Researcher: The binder, a nanobody, covers a mostly helical, acid-rich surface of UPF0349 protein KH172YL63_36010 from Bacillales.

The target is: MKPIIEFCISNLASGAQKALEILERDPNLDVIEYGCLGYCGKCAQSFYALVNGEVVTGDTPEELVDHIYQFLEENPMF

The starting design is: QVQLQESGGGLVQPGGSLRLSCAASGTDYELDIMGWYRQAPGKERELVASIGITGRLKYAESVEGRFTISRDNVKNTLYLQMNSLKPEDTAMYYCRDTIGDSWGQGTQVTVSS

Co-folded model of the target and the binder:
Amino acid sequence: MKPIIEFCISNLASGAQKALEILERDPNLDVIEYGCLGYCGKCAQSFYALVNGEVVTGDTPEELVDHIYQFLEENPMF
Amino acid sequence: QVQLQESGGGLVQPGGSLRLSCAASGTDYELDIMGWYRQAPGKERELVASIGITGRLKYAESVEGRFTISRDNVKNTLYLQMNSLKPEDTAMYYCRDTIGDSWGQGTQVTVSS
């Protein structure tokens, strides 16, 4: 089963778009964007995405990608 | 289109050192996460070391302090310096391009007294 990476449109507009573009290259991930993920306060504080429902953050889009892959390695789907 | 070629494996005595190389082609190496994995006979493949897009390093607990991952973005080559080798390090070692999910064919490392 593929890990699900969820971005909100507000976070993408604030600068997370590069992270989404990098992650979309990975055929083993389902990358989904939504209008609002219920974490609007966090959008103002850092770049973030949900990884299988868990919040992962980064100070840059590249750091967010690194943190997402670290999370997946520490929390395998099976 | 990504091709990964490992080299540098061989037979070494306990306490010895080896340096593995992985030549990469057909990828945007600077926007990638690279790693070394190993698999001993009868065991599951495990992560040994990885280097992230930002240069962040991660090591398996069993090799931390003994192995060093590095890369040369000019040569598109990933390295694994293995020091203080132990018989438990005996395995087939694989290079991986994590985002593209590409693997090399592997290079054998054997640590035997």

Modeller: All structures and outcomes here are computed, not measured. Numbering is sequential along each chain. Substitutions are always in the binder, and the residues they contact are the target's.

Researcher: The first round is I99G, in CDR3, where Ile99 rests against target Arg25, Asp26 and Tyr69.

Modeller: It is disfavored by the calculation, and no reliable binding mode emerges. Glycine removes the side chain, probably leaving a nonpolar gap.

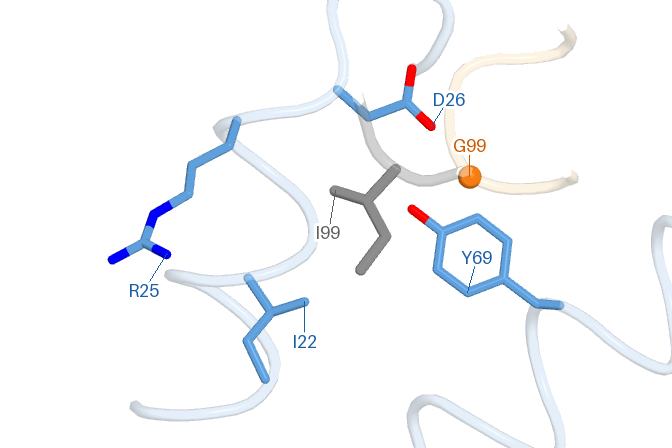
I99G near target Arg25, Asp26 and Tyr69, with the old side chain gray, the new orange and target residues blue. In every panel, a dashed line is a polar contact in that particular model; the text goes by what most predictions agree on, which may be fewer bonds.

Researcher: What about L31M+T54V+D101N? Leu31 in CDR1 grazes Lys18 and Arg25. Thr54 in CDR2 contacts Glu62 and Glu63 and hydrogen-bonds to Asp66 through backbone and side chain. Asp101 in CDR3 hydrogen-bonds to target Asn28.

Modeller: This underperforms in silico, with an uncertain placement. Valine lacks threonine's hydroxyl, a plausible cost, though not an isolated one.

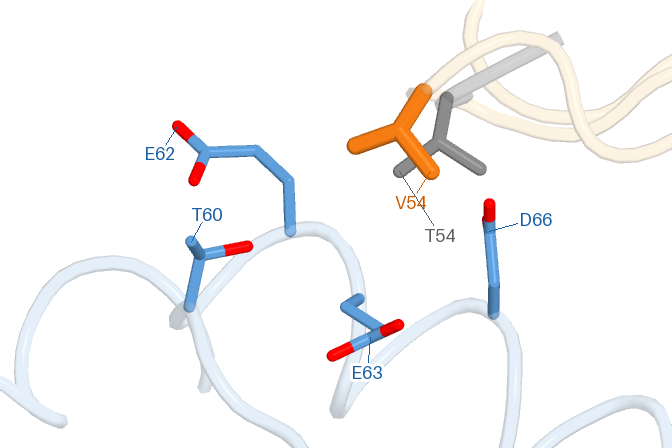
T54V near target Glu62, Glu63 and Asp66.

Researcher: Next is L31W+I33M+I53S. Ile33 in CDR1 leans on Tyr69. Ile53 in CDR2 sits against Ile22, Glu62 and Val65, its backbone bonded to Asp66.

Modeller: It is strongly disfavored and finds no dependable position. Serine may be too small and polar for that nonpolar patch, but the others could contribute.

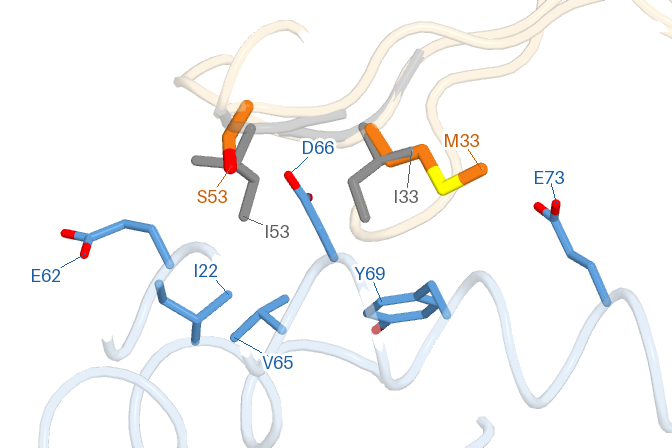
I53S and I33M, overlaid on the earlier pose, near target Ile22, Val65 and Tyr69.

Researcher: And T54Y alone, replacing the threonine bonded to Asp66?

Modeller: It underperforms, with no clear docking. The bulky ring probably cannot place its hydroxyl where threonine does.

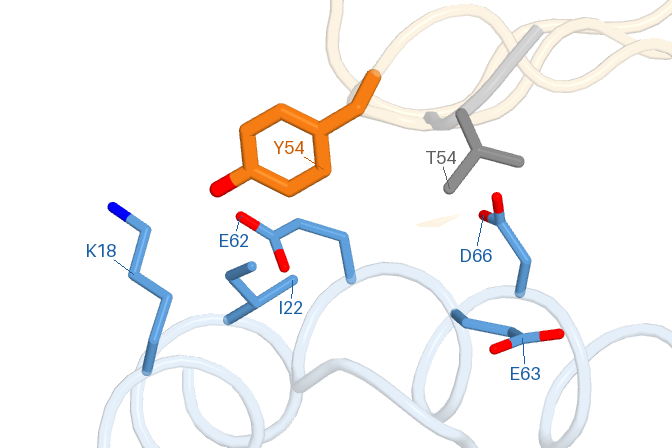
T54Y near target Glu62, Glu63 and Asp66.

Researcher: How about L31Y+T54N+K58R? This adds CDR2's Lys58, which forms a salt bridge with Glu73.

Modeller: The calculation disfavors it, leaving the pose unresolved. Asparagine is polar but may lack the shape position 54 needs, though the effects are inseparable.

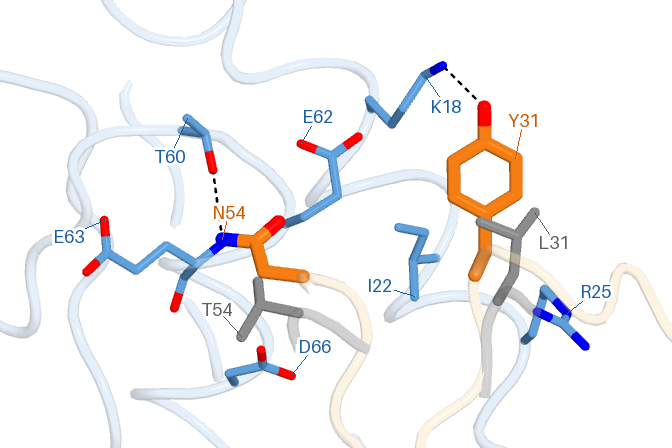
T54N and L31Y near target Lys18, Arg25 and Asp66.

Researcher: I33S+G52K+T54K changes the Tyr69 contact, the Asp66 partner and CDR2's Gly52, which just brushes Asp66.

Modeller: It underperforms badly, without a trustworthy complex. Added positive charge suits an acidic surface in principle, but may not repay lost close contacts.

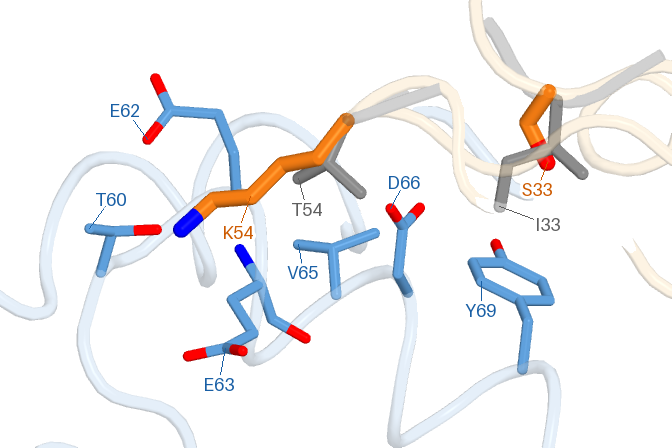
T54K and I33S, overlaid on the earlier pose, near target Asp66 and Tyr69.

Researcher: L31Q+T54Y+K58H alters the residues beside Lys18, Asp66 and Glu73.

Modeller: It is disfavored, and its placement is doubtful. T54Y already underperforms alone, and mostly neutral histidine is a poor salt-bridge partner.

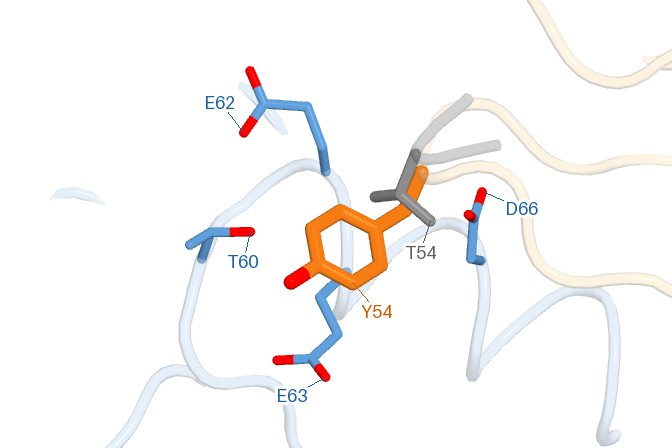
T54Y near target Glu62, Glu63 and Asp66.

Researcher: What of L31N alone, where leucine only skims Lys18 and Arg25?

Modeller: It outperforms the start in silico and becomes the working design. Asn31 hydrogen-bonds to Lys18, contacts Ile22 and makes a backbone hydrogen bond with Arg25. A short amide seems to suit this basic edge. Meanwhile binder Arg56, in CDR2, trades its Glu63 salt bridge for a hydrogen bond to Gln70.

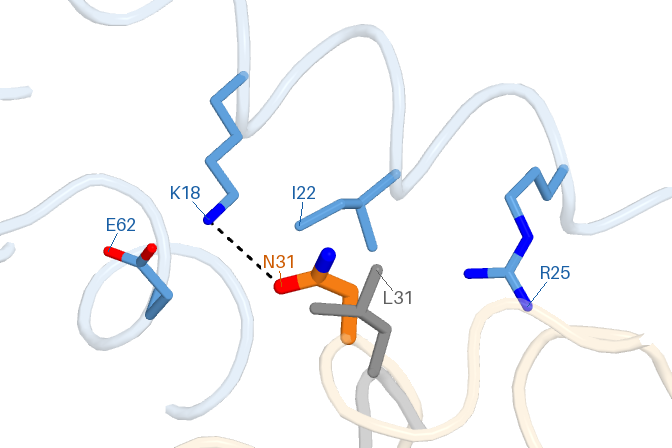
L31N near target Lys18, Ile22 and Arg25.

Researcher: Then comes I33R+G52D+R56H, at residues facing Tyr69, Asp66 and Gln70 respectively.

Modeller: It underperforms the working design. Arg33 keeps Tyr69 and forms salt bridges with Asp66 and Glu73, but Asp52 presses a like charge against Asp66, and His56 has no lasting contact. Repulsion may outweigh the gains.

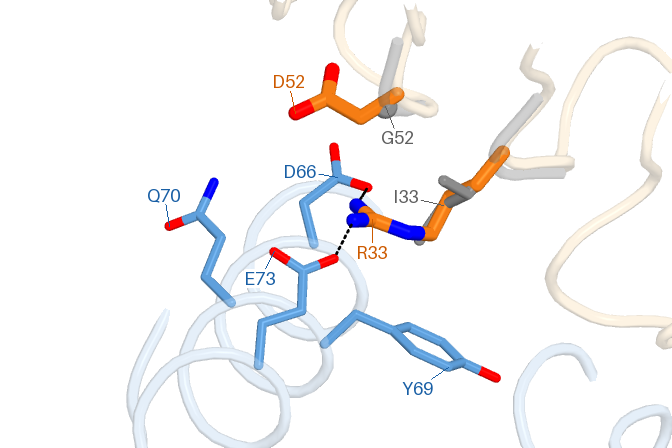
I33R and G52D near target Asp66, Tyr69 and Glu73.

Researcher: N31D+I53R+R56Q changes the Lys18 partner, the isoleucine against Ile22 and Val65, and the Gln70 partner.

Modeller: It is heavily disfavored, with no settled pose. Putting a charge into the nonpolar patch is one likely cost.

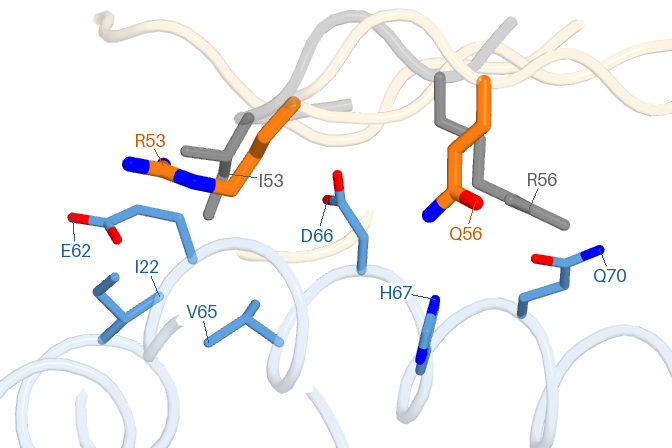
I53R and R56Q near target Ile22, Val65 and Gln70.

Researcher: And I33V+G55S+T98V? Ile33 contacts Tyr69, Gly55 in CDR2 grazes Asp66, and Thr98 in CDR3 now only brushes Asp26.

Modeller: It underperforms. Both valines contact Tyr69 and Ser55 still grazes Asp66, so the contacts don't explain the drop.

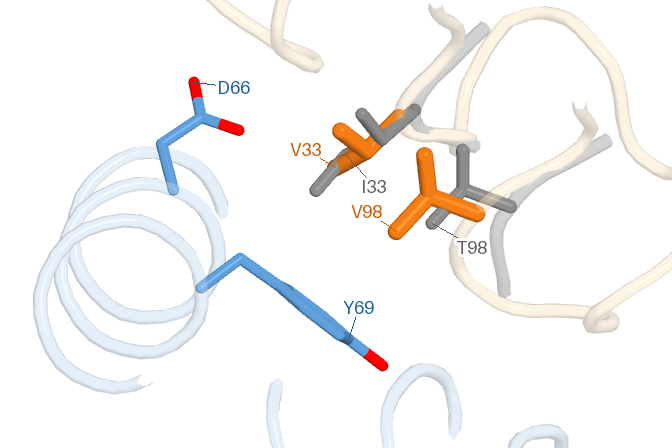
I33V and T98V near target Asp66 and Tyr69.

Researcher: G100T replaces a CDR3 glycine that has no stable contact.

Modeller: The calculation shows no real change, so the working design stays. Thr100 skims Arg25 and Pro27, while binder Asn31 loses Ile22 and its backbone bond, and Ile99 loses Asp26. These shifts may cancel.

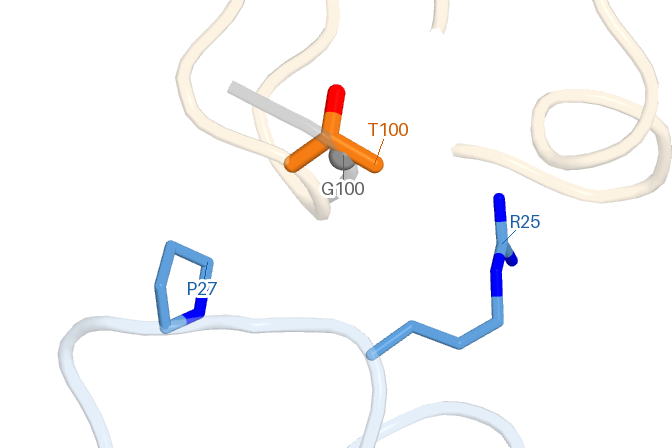
G100T near target Arg25 and Pro27.

Researcher: What about R56T+T98I+G100T? Arg56 bonds to Gln70, Thr98 brushes Asp26, and Gly100 has no regular partner.

Modeller: This is favored by the calculation and carried forward. Ile98 meets Tyr69, Thr100 rests on Arg25, and Thr56 merely grazes Asp66. Asn31's backbone bond and Ile99's Asp26 contact go. Closer CDR3 packing may help, but G100T alone is neutral and neither other substitution is isolated.

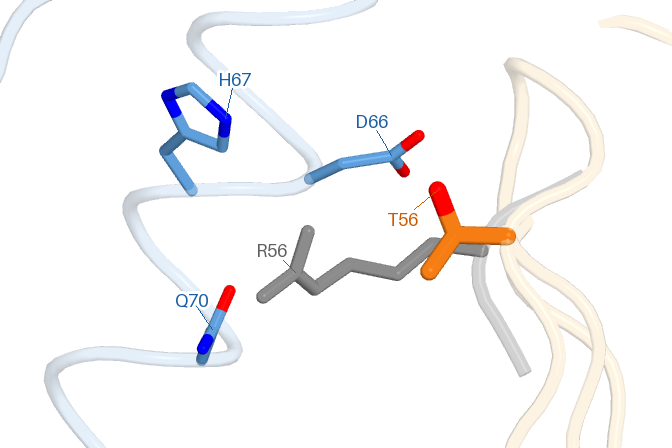
R56T near target Asp66, His67 and Gln70.

Researcher: Next, T27V+K58N+D97M. Binder Thr27 in CDR1 hydrogen-bonds to Arg25, Lys58 pairs with Glu73, and Asp97 in CDR3 grazes Arg25.

Modeller: It underperforms. Val27 and Met97 make no steady contact, and Asn58 hardly reaches Glu73. Binder Asp28 gains a salt bridge with Arg25, and Asn31 regains its backbone bond but loses Lys18. The lost polar pairings probably dominate.

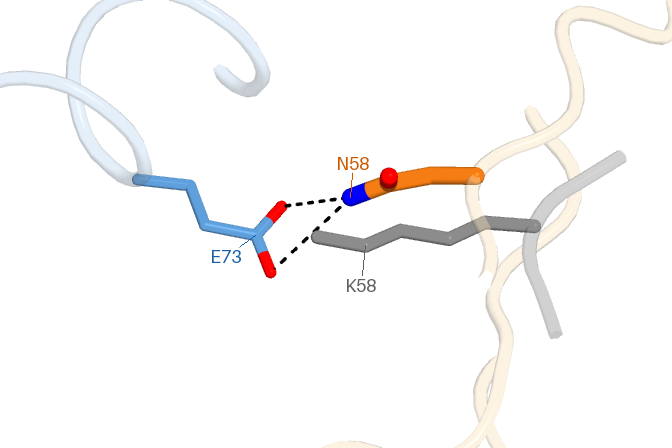
K58N near target Glu73.

Researcher: And Y29F+G52F+K58R? Tyr29 in CDR1 has no lasting contact, Gly52 brushes Asp66, and Lys58 pairs with Glu73.

Modeller: It outperforms the working design and replaces it. Phe52 lies against Asp66 and Gln70, Arg58 contacts Gln70 and forms salt bridges with Glu73 and Glu74, and Ile53 gains packing against Asp66. Phe29 stays out of contact. Filled space and broader charge pairing plausibly help, though credit can't be divided, and K58R also appears in an earlier disfavored set.

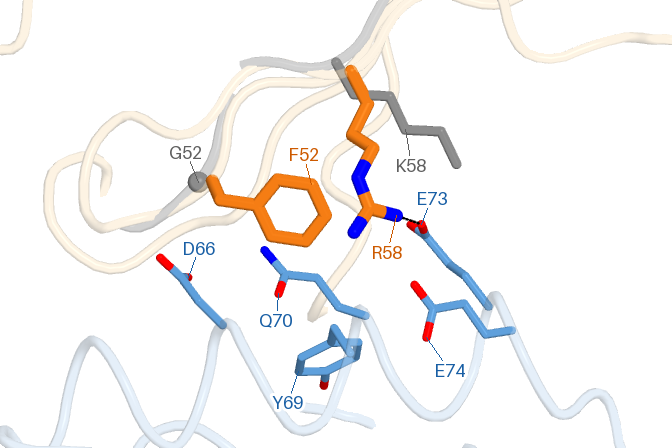
K58R and G52F near target Asp66, Gln70, Glu73 and Glu74.

Researcher: How does D28N+I99A+D101L fare? Binder Asp28 in CDR1 grazes Arg25, Ile99 contacts Ile22, Arg25 and Tyr69, and Asp101 bonds to target Asn28.

Modeller: It is strongly disfavored. Ala99 and binder Asn28 only skim Arg25, and Leu101 trades the hydrogen bond for contact with Pro27. Phe52 gains Tyr69, but Asn31 loses Lys18 and Ile22, and Ile53 packs less against Asp66. As with glycine, shrinking position 99 probably hollows the interface.

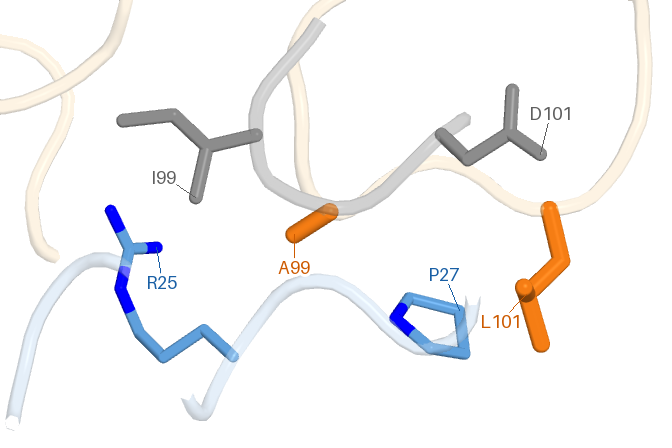
I99A and D101L, with the old binder overlaid on the new pose, near target Arg25 and Pro27.

Researcher: Consider D32I+I53Q+T56S. Asp32 in CDR1 forms a salt bridge with Arg25, Ile53 covers Ile22 and Val65, and Thr56 brushes Gln70.

Modeller: It underperforms by a wide margin, with no credible docking. Removing the charge and making position 53 polar could both hurt.

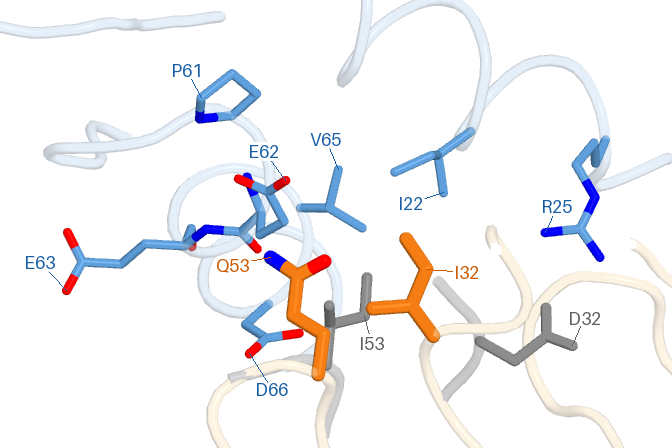
I53Q and D32I, overlaid on the earlier pose, near target Ile22, Arg25 and Val65.

Researcher: N31L+D32Y+F52N changes the partners of Lys18 and Arg25, and the ring against Asp66 and Gln70.

Modeller: The calculation sharply disfavors it and leaves the pose uncertain. Restoring leucine undoes a favored substitution, and losing the charge and ring may add to that.

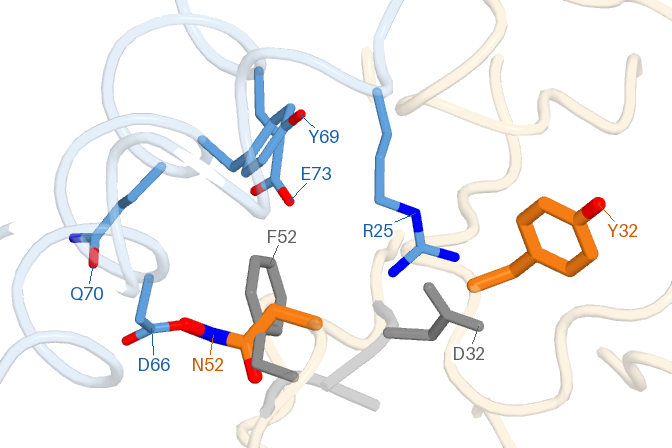
F52N and D32Y near target Arg25, Asp66 and Gln70.

Researcher: And D28I+N31R+F52I, at residues facing Arg25, Lys18 and Gln70 respectively?

Modeller: It underperforms severely, without a reliable placement. Arg31 would face basic Lys18 and Arg25, so repulsion is plausible, though not isolated.

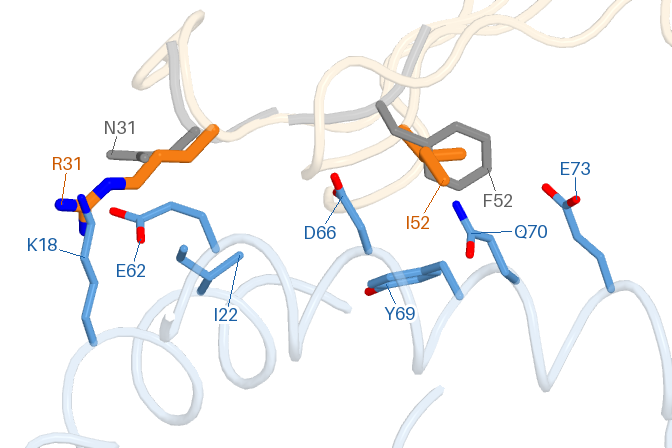
F52I and N31R, overlaid on the earlier pose, near target Lys18, Asp66 and Gln70.

Researcher: Which design comes out best?

Modeller: The one carrying Y29F+L31N+G52F+R56T+K58R+T98I+G100T. It far outperforms the start in silico, with a confidently predicted interface.

Its sequence is: QVQLQESGGGLVQPGGSLRLSCAASGTDFENDIMGWYRQAPGKERELVASIFITGTLRYAESVEGRFTISRDNVKNTLYLQMNSLKPEDTAMYYCRDIITDSWGQGTQVTVSS

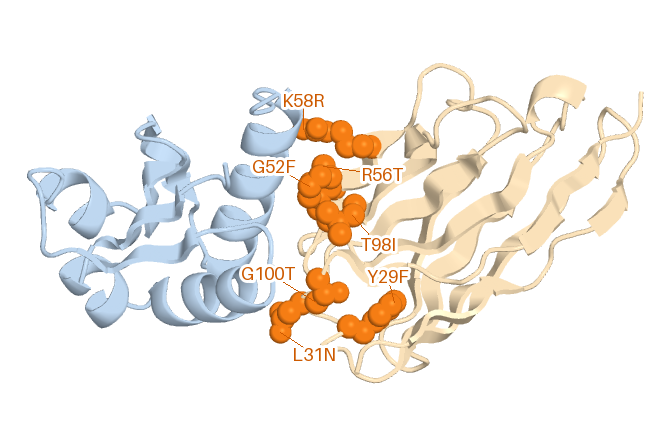
The final complex, target pale blue and binder pale orange, with side chains that differ from the start as orange spheres.

Researcher: What does this target want from a binder?

Modeller: The predictions favor nonpolar bulk in the middle: Ile53 against target Ile22 and Val65, Ile99 against Ile22, Arg25 and Tyr69, and Ile33 on Tyr69. Target Asp66 suits the small hydroxyl-bearing Thr54, with Phe52 alongside. At the edges, they favor Asn31 for Lys18, Asp32 and Thr100 for Arg25, Asp101 for target Asn28, and positively charged Arg58 for Glu73 and Glu74.

They disfavor shrinking Ile99, replacing Thr54, making position 53 polar and placing an acid beside Asp66. Only L31N, I99G and T54Y shift the outcome on their own, so the rest is inferred from contacts and combined substitutions.